How does a small helical protein hold on to a surface where greasy side chains lie among charged ones? It has to cover the hydrocarbon, which sheds water readily, without stranding the charges, which do not. That is the problem posed by our target, a GIY-YIG nuclease family protein from Alphaproteobacteria. All the structures here are modeled, so every effect on binding is a prediction and none is a measurement.

Here is the target: MFFTYMVTNQYLGTLYTGHTDDLSRRIDEHRNGALPGFSKKYGCTHLVWFELHETRASAFRRERQIKRWNRAWKIRLIKKLNPKWDDLYPKLSEAFVYDEQRIFNPARL

And here is the 78-residue minibinder we start from: MSISAIDSKELSEQAIHEFVIQFIKKQRAFRKIKKRLKKKKDNGIISDSDFKKKVRKYKKKIYSYYRIKLRKLKKKLQ

Computed backbone of the complex, before any changes:
Amino acid sequence: MFFTYMVTNQYLGTLYTGHTDDLSRRIDEHRNGALPGFSKKYGCTHLVWFELHETRASAFRRERQIKRWNRAWKIRLIKKLNPKWDDLYPKLSEAFVYDEQRIFNPARL
Amino acid sequence: MSISAIDSKELSEQAIHEFVIQFIKKQRAFRKIKKRLKKKKDNGIISDSDFKKKVRKYKKKIYSYYRIKLRKLKKKLQ
């Protein structure tokens, strides 16, 4: 499973697009300044959009596609499910209390 | 993310999105489990073979669960 995502520095701010196999870890890295380059330079640490892909190739093609879009198309994509540009990271990073019985029996949530 | 009573058309996309969030939480939990198992291996409590076997078993359970549940959810929402 792979993800294409966008991070920002503020409402209607600078956008960075990427892909990963582990979204919560990647956003941890953005927030900690562990990734050199554009996203660090502009302080893009808030997750505003993501999309699940079954393959890395599909996620990479989507990243390249979105990077070629004009800004208005990126904003429209975010607006569909996240019009206020809420930071989606807290929902992904909530402390998961380890429960071996729940992990072994995932169908019993 | 804000949901209103008039946004019923978007409920299927929201349901898939929320399910993906649950998968991400399980993936994060698996990484924590793997890290703890690696400490046990490094401290000689379990063998390298036992470590690899347990990691493969947990990974298979999480990914099989997610794949089956997502497939059922997509079929229900068609």
């Amino acid at each position: 499973m792979f993800f294409t995502y966008m991070v920002t520095n503020q409402y209607l701010g600078t956008l960075y697009t990427g892909h990963t196999d582990d979204l919560s870890r990647r956003i941890d890295e953005h927030r900690n300044g562990a990734l050199p380059g554009f996203s660090k330079k502009y302080g893009c640490t808030h997750l505003v959009w993501f999309e699940l892909h079954e393959t890395r190739a599909s996620a990479f093609r989507r990243e390249r596609q979105i990077k070629r879009w004009n800004r208005a198309w990126k904003i429209r994509l975010i607006k569909k499910l996240n019009p206020k540009w809420d930071d989606l990271y807290p929902k992904l990073s909530e402390a998961f209390v380890y429960d071996e019985q729940r992990i072994f029996n995932p169908a019993r949530l | 993310m804000s949901i209103s009573a008039i946004d019923s058309k978007e409920l299927s996309e929201q349901a898939i999105h929320e399910f993906v969030i649950q998968f991400i939480k399980k993936q994060r939990a698996f990484r924590k489990i793997k890290k703890r198992l690696k400490k046990k291996k490094d401290n000689g409590i379990i063998s390298d073979s036992d470590f690899k076997k347990k990691v493969r078993k947990y990974k298979k359970k999480i990914y099989s669960y997610y794949r089956i549940k997502l497939r059922k959810l997509k079929k229900k929402l068609q």

The binder's first helix lies across the target's Phe3, Phe50, Leu52 and Leu92 and forms salt bridges around them. Its second helix reaches the target's two termini. We compare each mutant with the working design, the best one so far.

## Mutant 1: positions 26, 33 and 61

For K26R/I33F/K61T, the model predicts impaired binding. In the starting binder, Lys26 grazes the target's Leu109, Ile33 rests on its Tyr98, and Lys61 lies against its Phe104. The mutant cannot be placed reliably, so we have no new contacts to read and cannot single out a substitution.

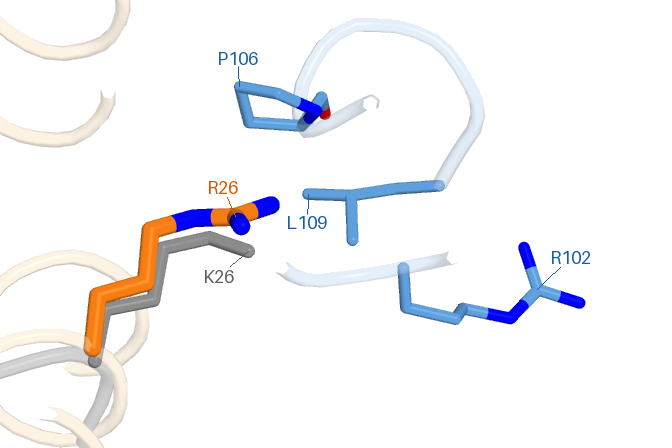
K26R near the target's Arg102, Pro106 and Leu109, with the mutant laid onto the earlier pose, the old side chain gray, the new one orange and target residues blue. In every panel, a dashed line is a polar contact in that particular model; the description keeps to bonds found in a majority of the models.

## Mutant 2: position 31

The R31K mutant is predicted to be the weaker binder. The binder's Arg31 forms a salt bridge with the target's Asp22 and lies against the target's Arg25, despite their like charges. Lysine keeps the charge, yet the pose becomes uncertain. Arginine's flat guanidinium group can stack and donate several hydrogen bonds, which may be what this spot needs.

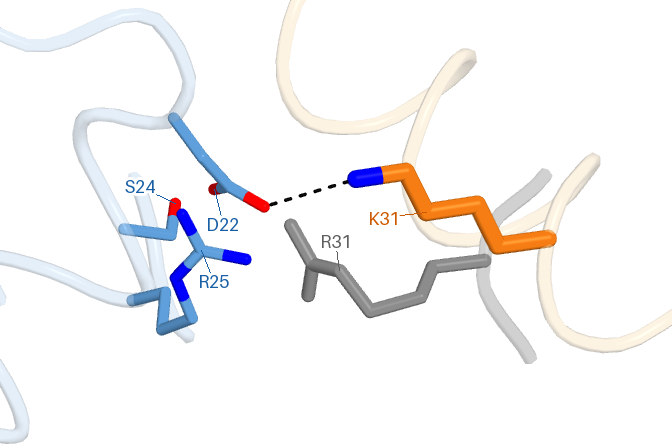
R31K beside the target's Asp22, Ser24 and Arg25.

## Mutant 3: positions 13, 23 and 25

E13F/F23H/K25F yields what is expected to be a looser binder. It removes the salt bridges from the binder's Glu13 and Lys25 to the target's Lys80 and Glu94. It also puts a more polar ring in place of Phe23, which covers the target's Met1 and Phe3. No dependable pose emerges, and any of these changes could contribute.

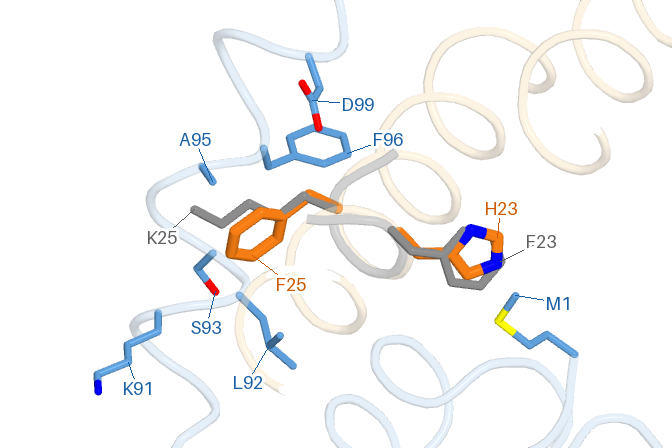
K25F and F23H, with the target's Met1, Lys91, Leu92 and Phe96.

## Mutant 4: position 28

Carrying R28P, the modeled complex appears less stable than the working design. The binder's Arg28 pairs with the target's Asp28 and leans on its Ser93. Proline has no charge to offer, and it lacks the backbone NH that a helix needs. Either could explain why the binder finds no convincing position.

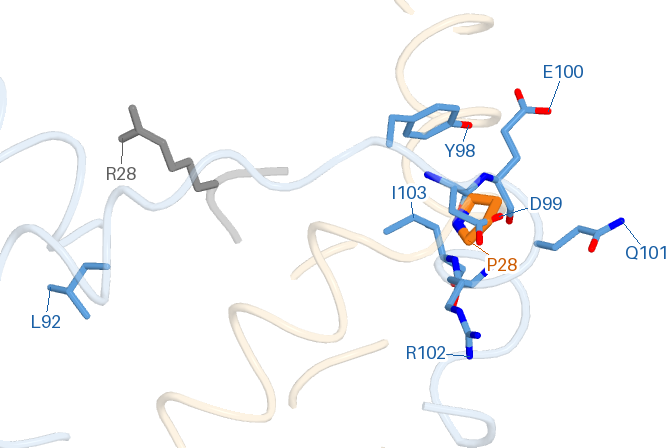
R28P, laid onto the earlier pose, with the target's Leu92, Tyr98 and Ile103.

## Mutant 5: positions 23, 65 and 70

With F23H/Y65R/L70Q, predicted affinity slips. Besides Phe23, the binder gives up Tyr65, which meets the target's Leu109, and Leu70, which skims its Leu52. All the replacements are more polar and may suit those greasy partners poorly, but the pose is too uncertain to tell.

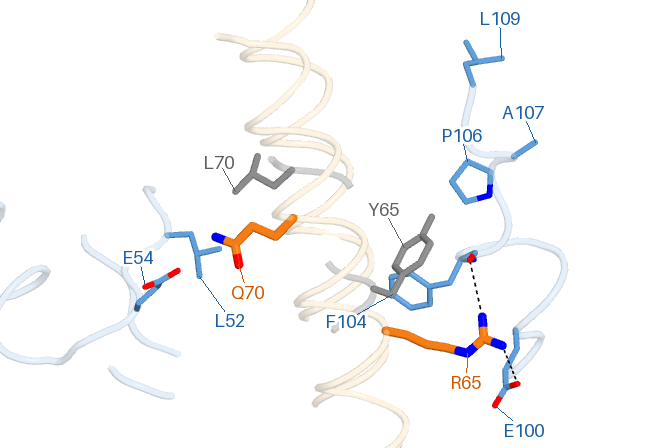
Y65R and L70Q, with the target's Leu52, Glu54, Phe104 and Leu109.

## Mutant 6: position 33

I33Y weakens binding in the model. The binder's Ile33 sits against the target's Tyr98, and we might imagine a second ring stacking there. Instead, the model cannot settle on a pose. Perhaps a large, rigid ring does not fit where the compact isoleucine does.

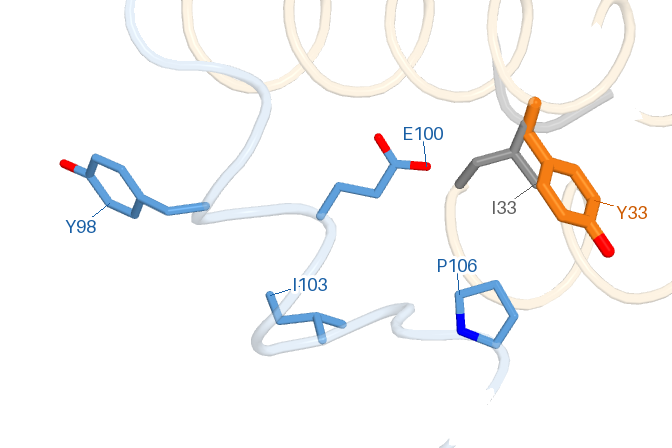
I33Y near the target's Tyr98, Glu100, Ile103 and Pro106.

## Mutant 7: position 65

For Y65A, the model reports essentially unaltered binding. Alanine gives up the tyrosine's contact with the target's Leu109, and the binder's Lys61 leaves the target's Phe104. Meanwhile, the binder's Ile33 picks up Phe104 and its Glu13 reaches the target's Leu81. The ring seems dispensable, but with no gain we keep the starting design.

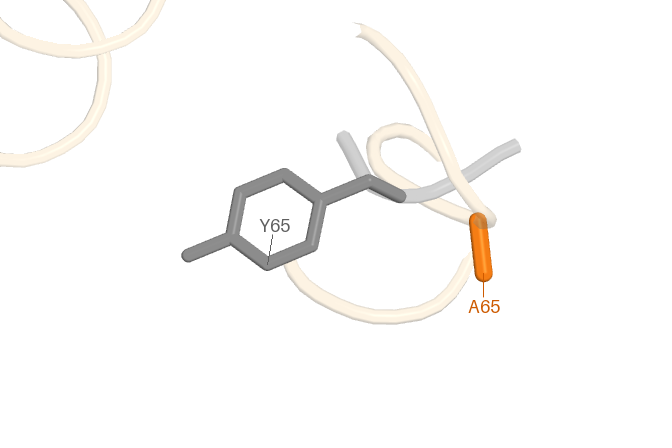
Y65A, with the old binder laid onto the new pose and no target residue near enough to draw.

## Mutant 8: positions 23, 25 and 33

Built from the working design, F23H/K25L/I33F is computed to be the weaker binder, with no trustworthy pose. It disturbs the binder's contacts with the target's Met1, Phe3, Glu94 and Tyr98. Every mutant so far with His23 or an aromatic residue at binder position 33 has fared worse, and this one has both, so we cannot divide the blame.

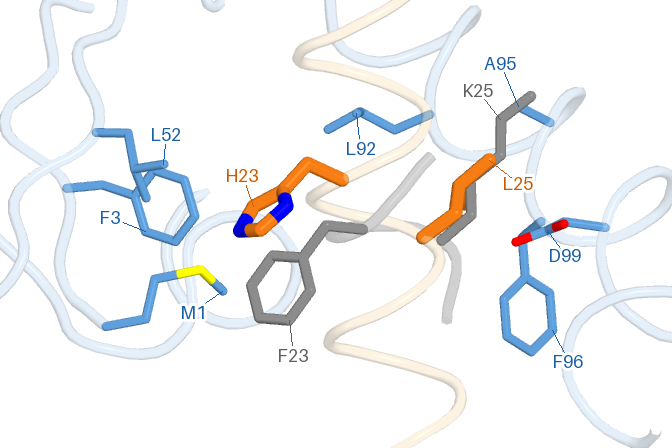
K25L and F23H, with the target's Met1, Phe3, Leu52, Leu92 and Phe96.

## Mutant 9: positions 25, 33 and 61

K25F/I33A/K61D yields a binder predicted to be about equivalent to the working design. The binder's Phe25 trades a salt bridge for close contact with the target's Glu94 and Phe96, while Ala33 and Asp61 make no lasting contact. The pose shifts, and the binder's Lys74 pairs with the target's Glu54. Gains and losses may simply cancel, and we carry nothing forward.

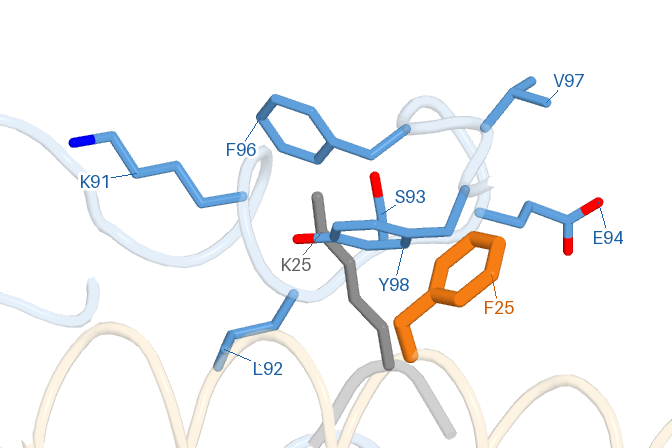
K25F among the target's Lys91, Leu92, Glu94 and Phe96.

## Mutant 10: position 25

Carrying K25A, the modeled complex appears about as stable as the working design. The salt bridge to the target's Glu94 is gone, and alanine only brushes that region. Elsewhere, the binder's Phe19, Leu70 and Lys74 engage the target's Met1, Leu52 and Glu54, respectively. Either they compensate or the bridge is worth little, as is common for charges exposed to water. Lys25 stays for now.

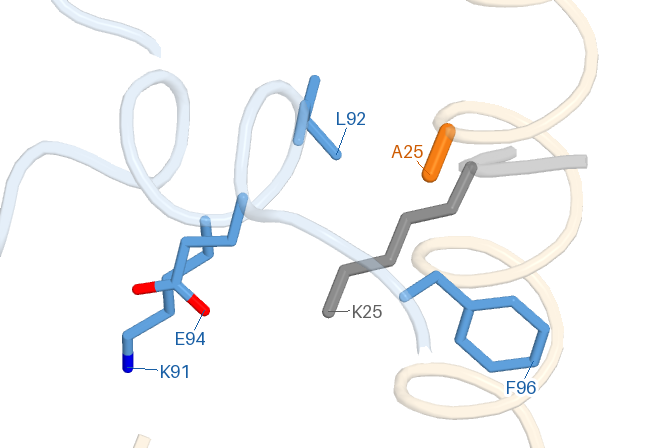
K25A near the target's Lys91, Leu92, Glu94 and Phe96.

## Mutant 11: positions 25, 65 and 70

When K25A/Y65A/L70P is made, computed affinity slips, and the pose is no longer well defined. Each alanine is tolerated alone, so suspicion falls on proline, which replaces a leucine near the target's Leu52 and could kink the binder's second helix. The two alanines might also cost more together than apart.

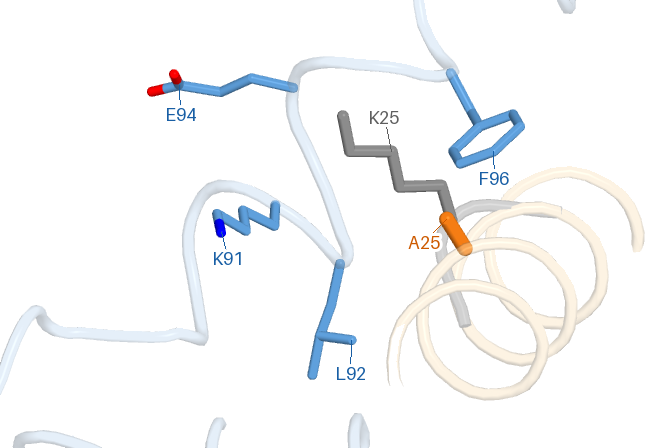
K25A in this mutant, with the target's Lys91, Leu92, Glu94 and Phe96.

## Mutant 12: position 20

V20T greatly improves predicted binding. The binder's Val20 sits on the target's Phe50 and Leu52, and threonine keeps both while also reaching Phe3. The binder's Phe19 now meets the target's Leu52, its Ala29 meets Ile103, and its Lys26 hydrogen-bonds to the backbone of the target's Arg102.

Threonine has valine's branched shape, with a hydroxyl in place of one methyl. No hydrogen bond from that hydroxyl to the target appears, so the gain may come from a better seating of the whole helix, though the contacts do not say why. This becomes the working design.

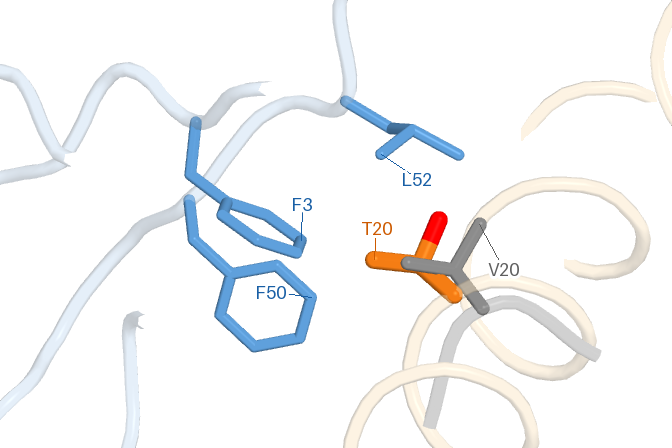
V20T against the target's Phe3, Phe50 and Leu52.

## Mutant 13: position 70

For L70W, the model again reports little change in binding. In the working design, Leu70 touches the target's Met1 and Leu52, and tryptophan finds the same partners. The binder's Ile24 and Arg67 gain contacts, while its Lys26 loses the target's Leu109 and its Lys61 loses a hydrogen bond to the backbone of Phe104. Extra bulk seems to fit without helping, so we keep leucine.

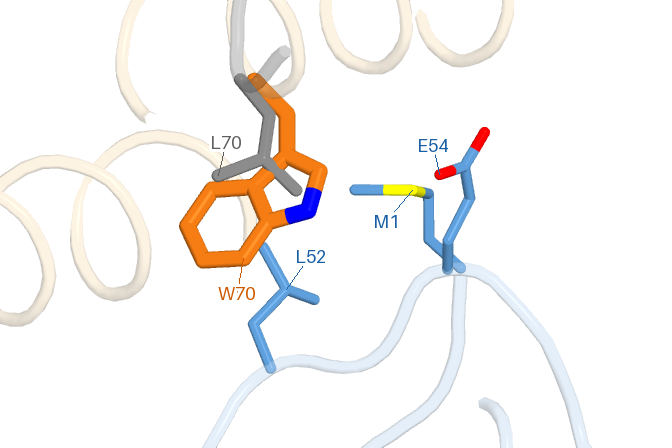
L70W beside the target's Met1, Leu52 and Glu54.

## Mutant 14: positions 29, 33 and 61

The A29I/I33Q/K61R mutant is predicted to be neither clearly stronger nor weaker. Binder positions 29 and 33 turn from the target's Ile103 to its Tyr98, with Ile29 touching it and Gln33 hydrogen-bonding to it. Arg61 holds the target's Phe104 just as lysine does. The binder's Ile62 joins in there, but its Lys26 loses contacts. This looks like an even exchange, and the working design stands.

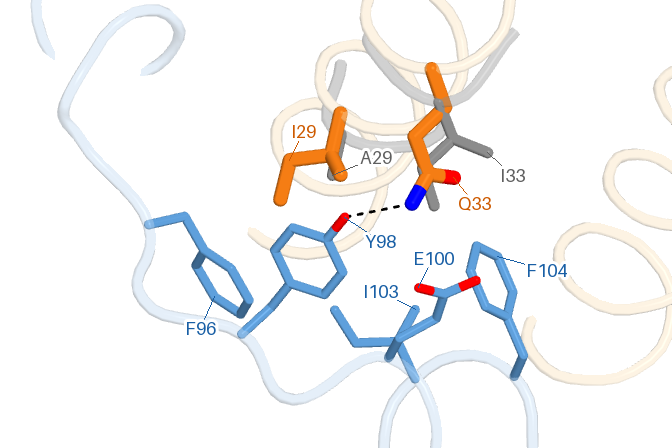
I33Q and A29I, with the target's Tyr98, Glu100, Ile103 and Phe104.

## Mutant 15: position 19

F19W yields a much looser binder in the model. The binder's Phe19 rests on the target's Leu52, whereas tryptophan finds no steady partner. Lys26 and Lys61 of the binder also lose contacts, but the same losses accompany L70W with no net cost. That points to position 19 itself, where the larger ring probably cannot sit as phenylalanine does.

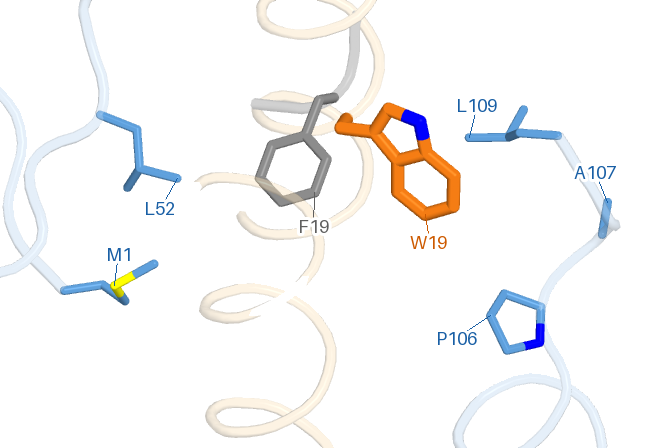
F19W, with the target's Met1, Leu52, Pro106 and Leu109.

## Mutant 16: position 23

Carrying F23D, the complex is predicted to be far less stable, and no credible pose remains. A ring that covers the target's Met1 and Phe3 gives way to a short carboxylate, which is costly to bury against nonpolar groups. Here position 23 changes alone, and the result fits the three His23 mutants: this spot appears to need a hydrophobic side chain.

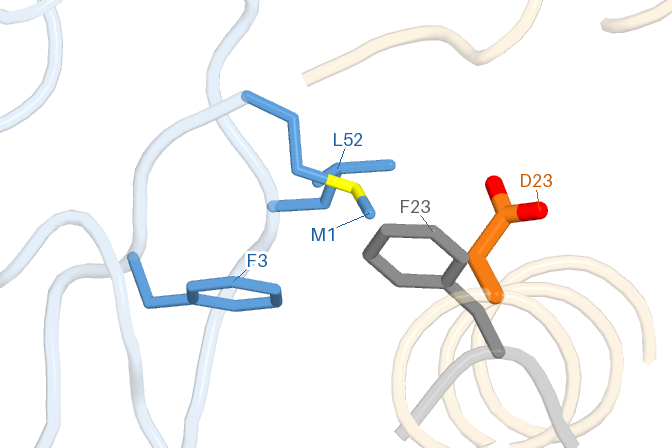
F23D near the target's Met1, Phe3 and Leu52.

## Mutant 17: positions 22, 24 and 25

With Q22R/I24S/K25R, predicted affinity climbs. The binder's Arg25 keeps the salt bridge to the target's Glu94, and adds a hydrogen bond to the backbone of Lys91 and contact with Leu92. The binder's Arg22, like the glutamine before it, only grazes the target's Leu109. Its Ser24 gives up isoleucine's close fit against the target's Phe3, Leu23 and Leu92.

The binder also loses Arg36's salt bridge to the target's Glu100 and Lys61's hydrogen bond. The new arginine at position 25 is a plausible source of the gain, but no mutant isolates it. All three substitutions enter the working design.

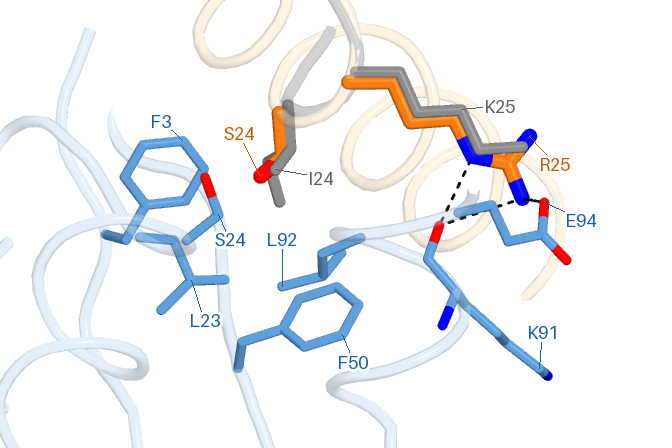
K25R and I24S, with the target's Phe3, Leu23, Lys91, Leu92 and Glu94.

## Mutant 18: positions 20, 25 and 70

T20S/R25N/L70Q sharply weakens predicted binding. The binder's Ser20, lacking threonine's methyl, loses the target's Phe3, as does the binder's Gln27. Asn25 keeps the hydrogen bond to the target's Lys91 but lets go of Leu92 and Glu94. Gln70 adds contact with the target's Met1 and a hydrogen bond to the backbone of Leu52. The losses seem to outweigh those gains, though we cannot assign them to one substitution.

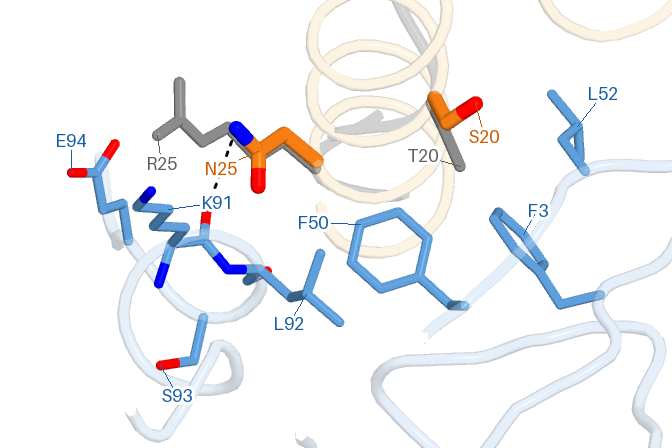
R25N and T20S, with the target's Phe3, Phe50, Leu52, Lys91, Leu92 and Glu94.

## What the target asks of a binder

The best design overall is mutant 17, carrying V20T/Q22R/I24S/K25R. It is predicted to bind far better than the starting design, and its interface is modeled with confidence.

Here is its sequence: MSISAIDSKELSEQAIHEFTIRFSRKQRAFRKIKKRLKKKKDNGIISDSDFKKKVRKYKKKIYSYYRIKLRKLKKKLQ

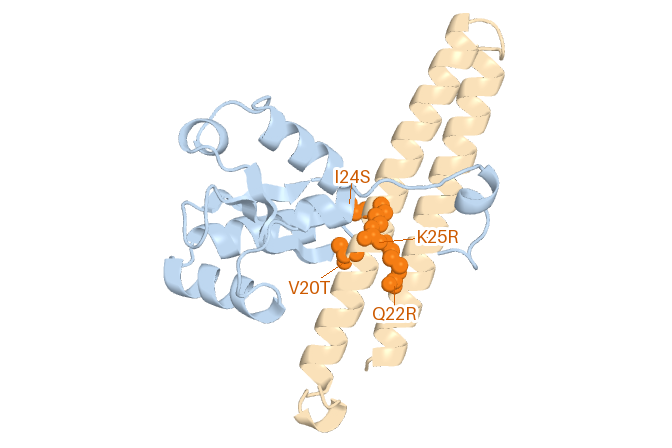
The final complex, with the target pale blue, the binder pale orange and the side chains that differ from the start as orange spheres.

The predictions favor a closely fitted cover for the target's Met1, Phe3, Phe50 and Leu52. That means phenylalanine at binder positions 19 and 23, with a small, branched threonine at 20. The binder's His17 and Ile21 extend the cover, though neither is varied here.

Around that patch, they favor arginines: binder position 28 for the target's Asp28, 31 for its Asp22, and, less certainly, 25 for its Lys91 backbone, Leu92 and Glu94. The second helix is more forgiving at positions 61, 65 and 70. In the final model, it also sets Arg71 and Lys74 against the target's Glu54, and Tyr58 against its Glu100 and Phe104.

What the predictions disfavor in the binder is a polar or charged residue at 23, tryptophan at 19, an aromatic ring at 33, lysine at 31, and proline within the helices. At the center of this site, fit appears to count for more than size or greasiness alone.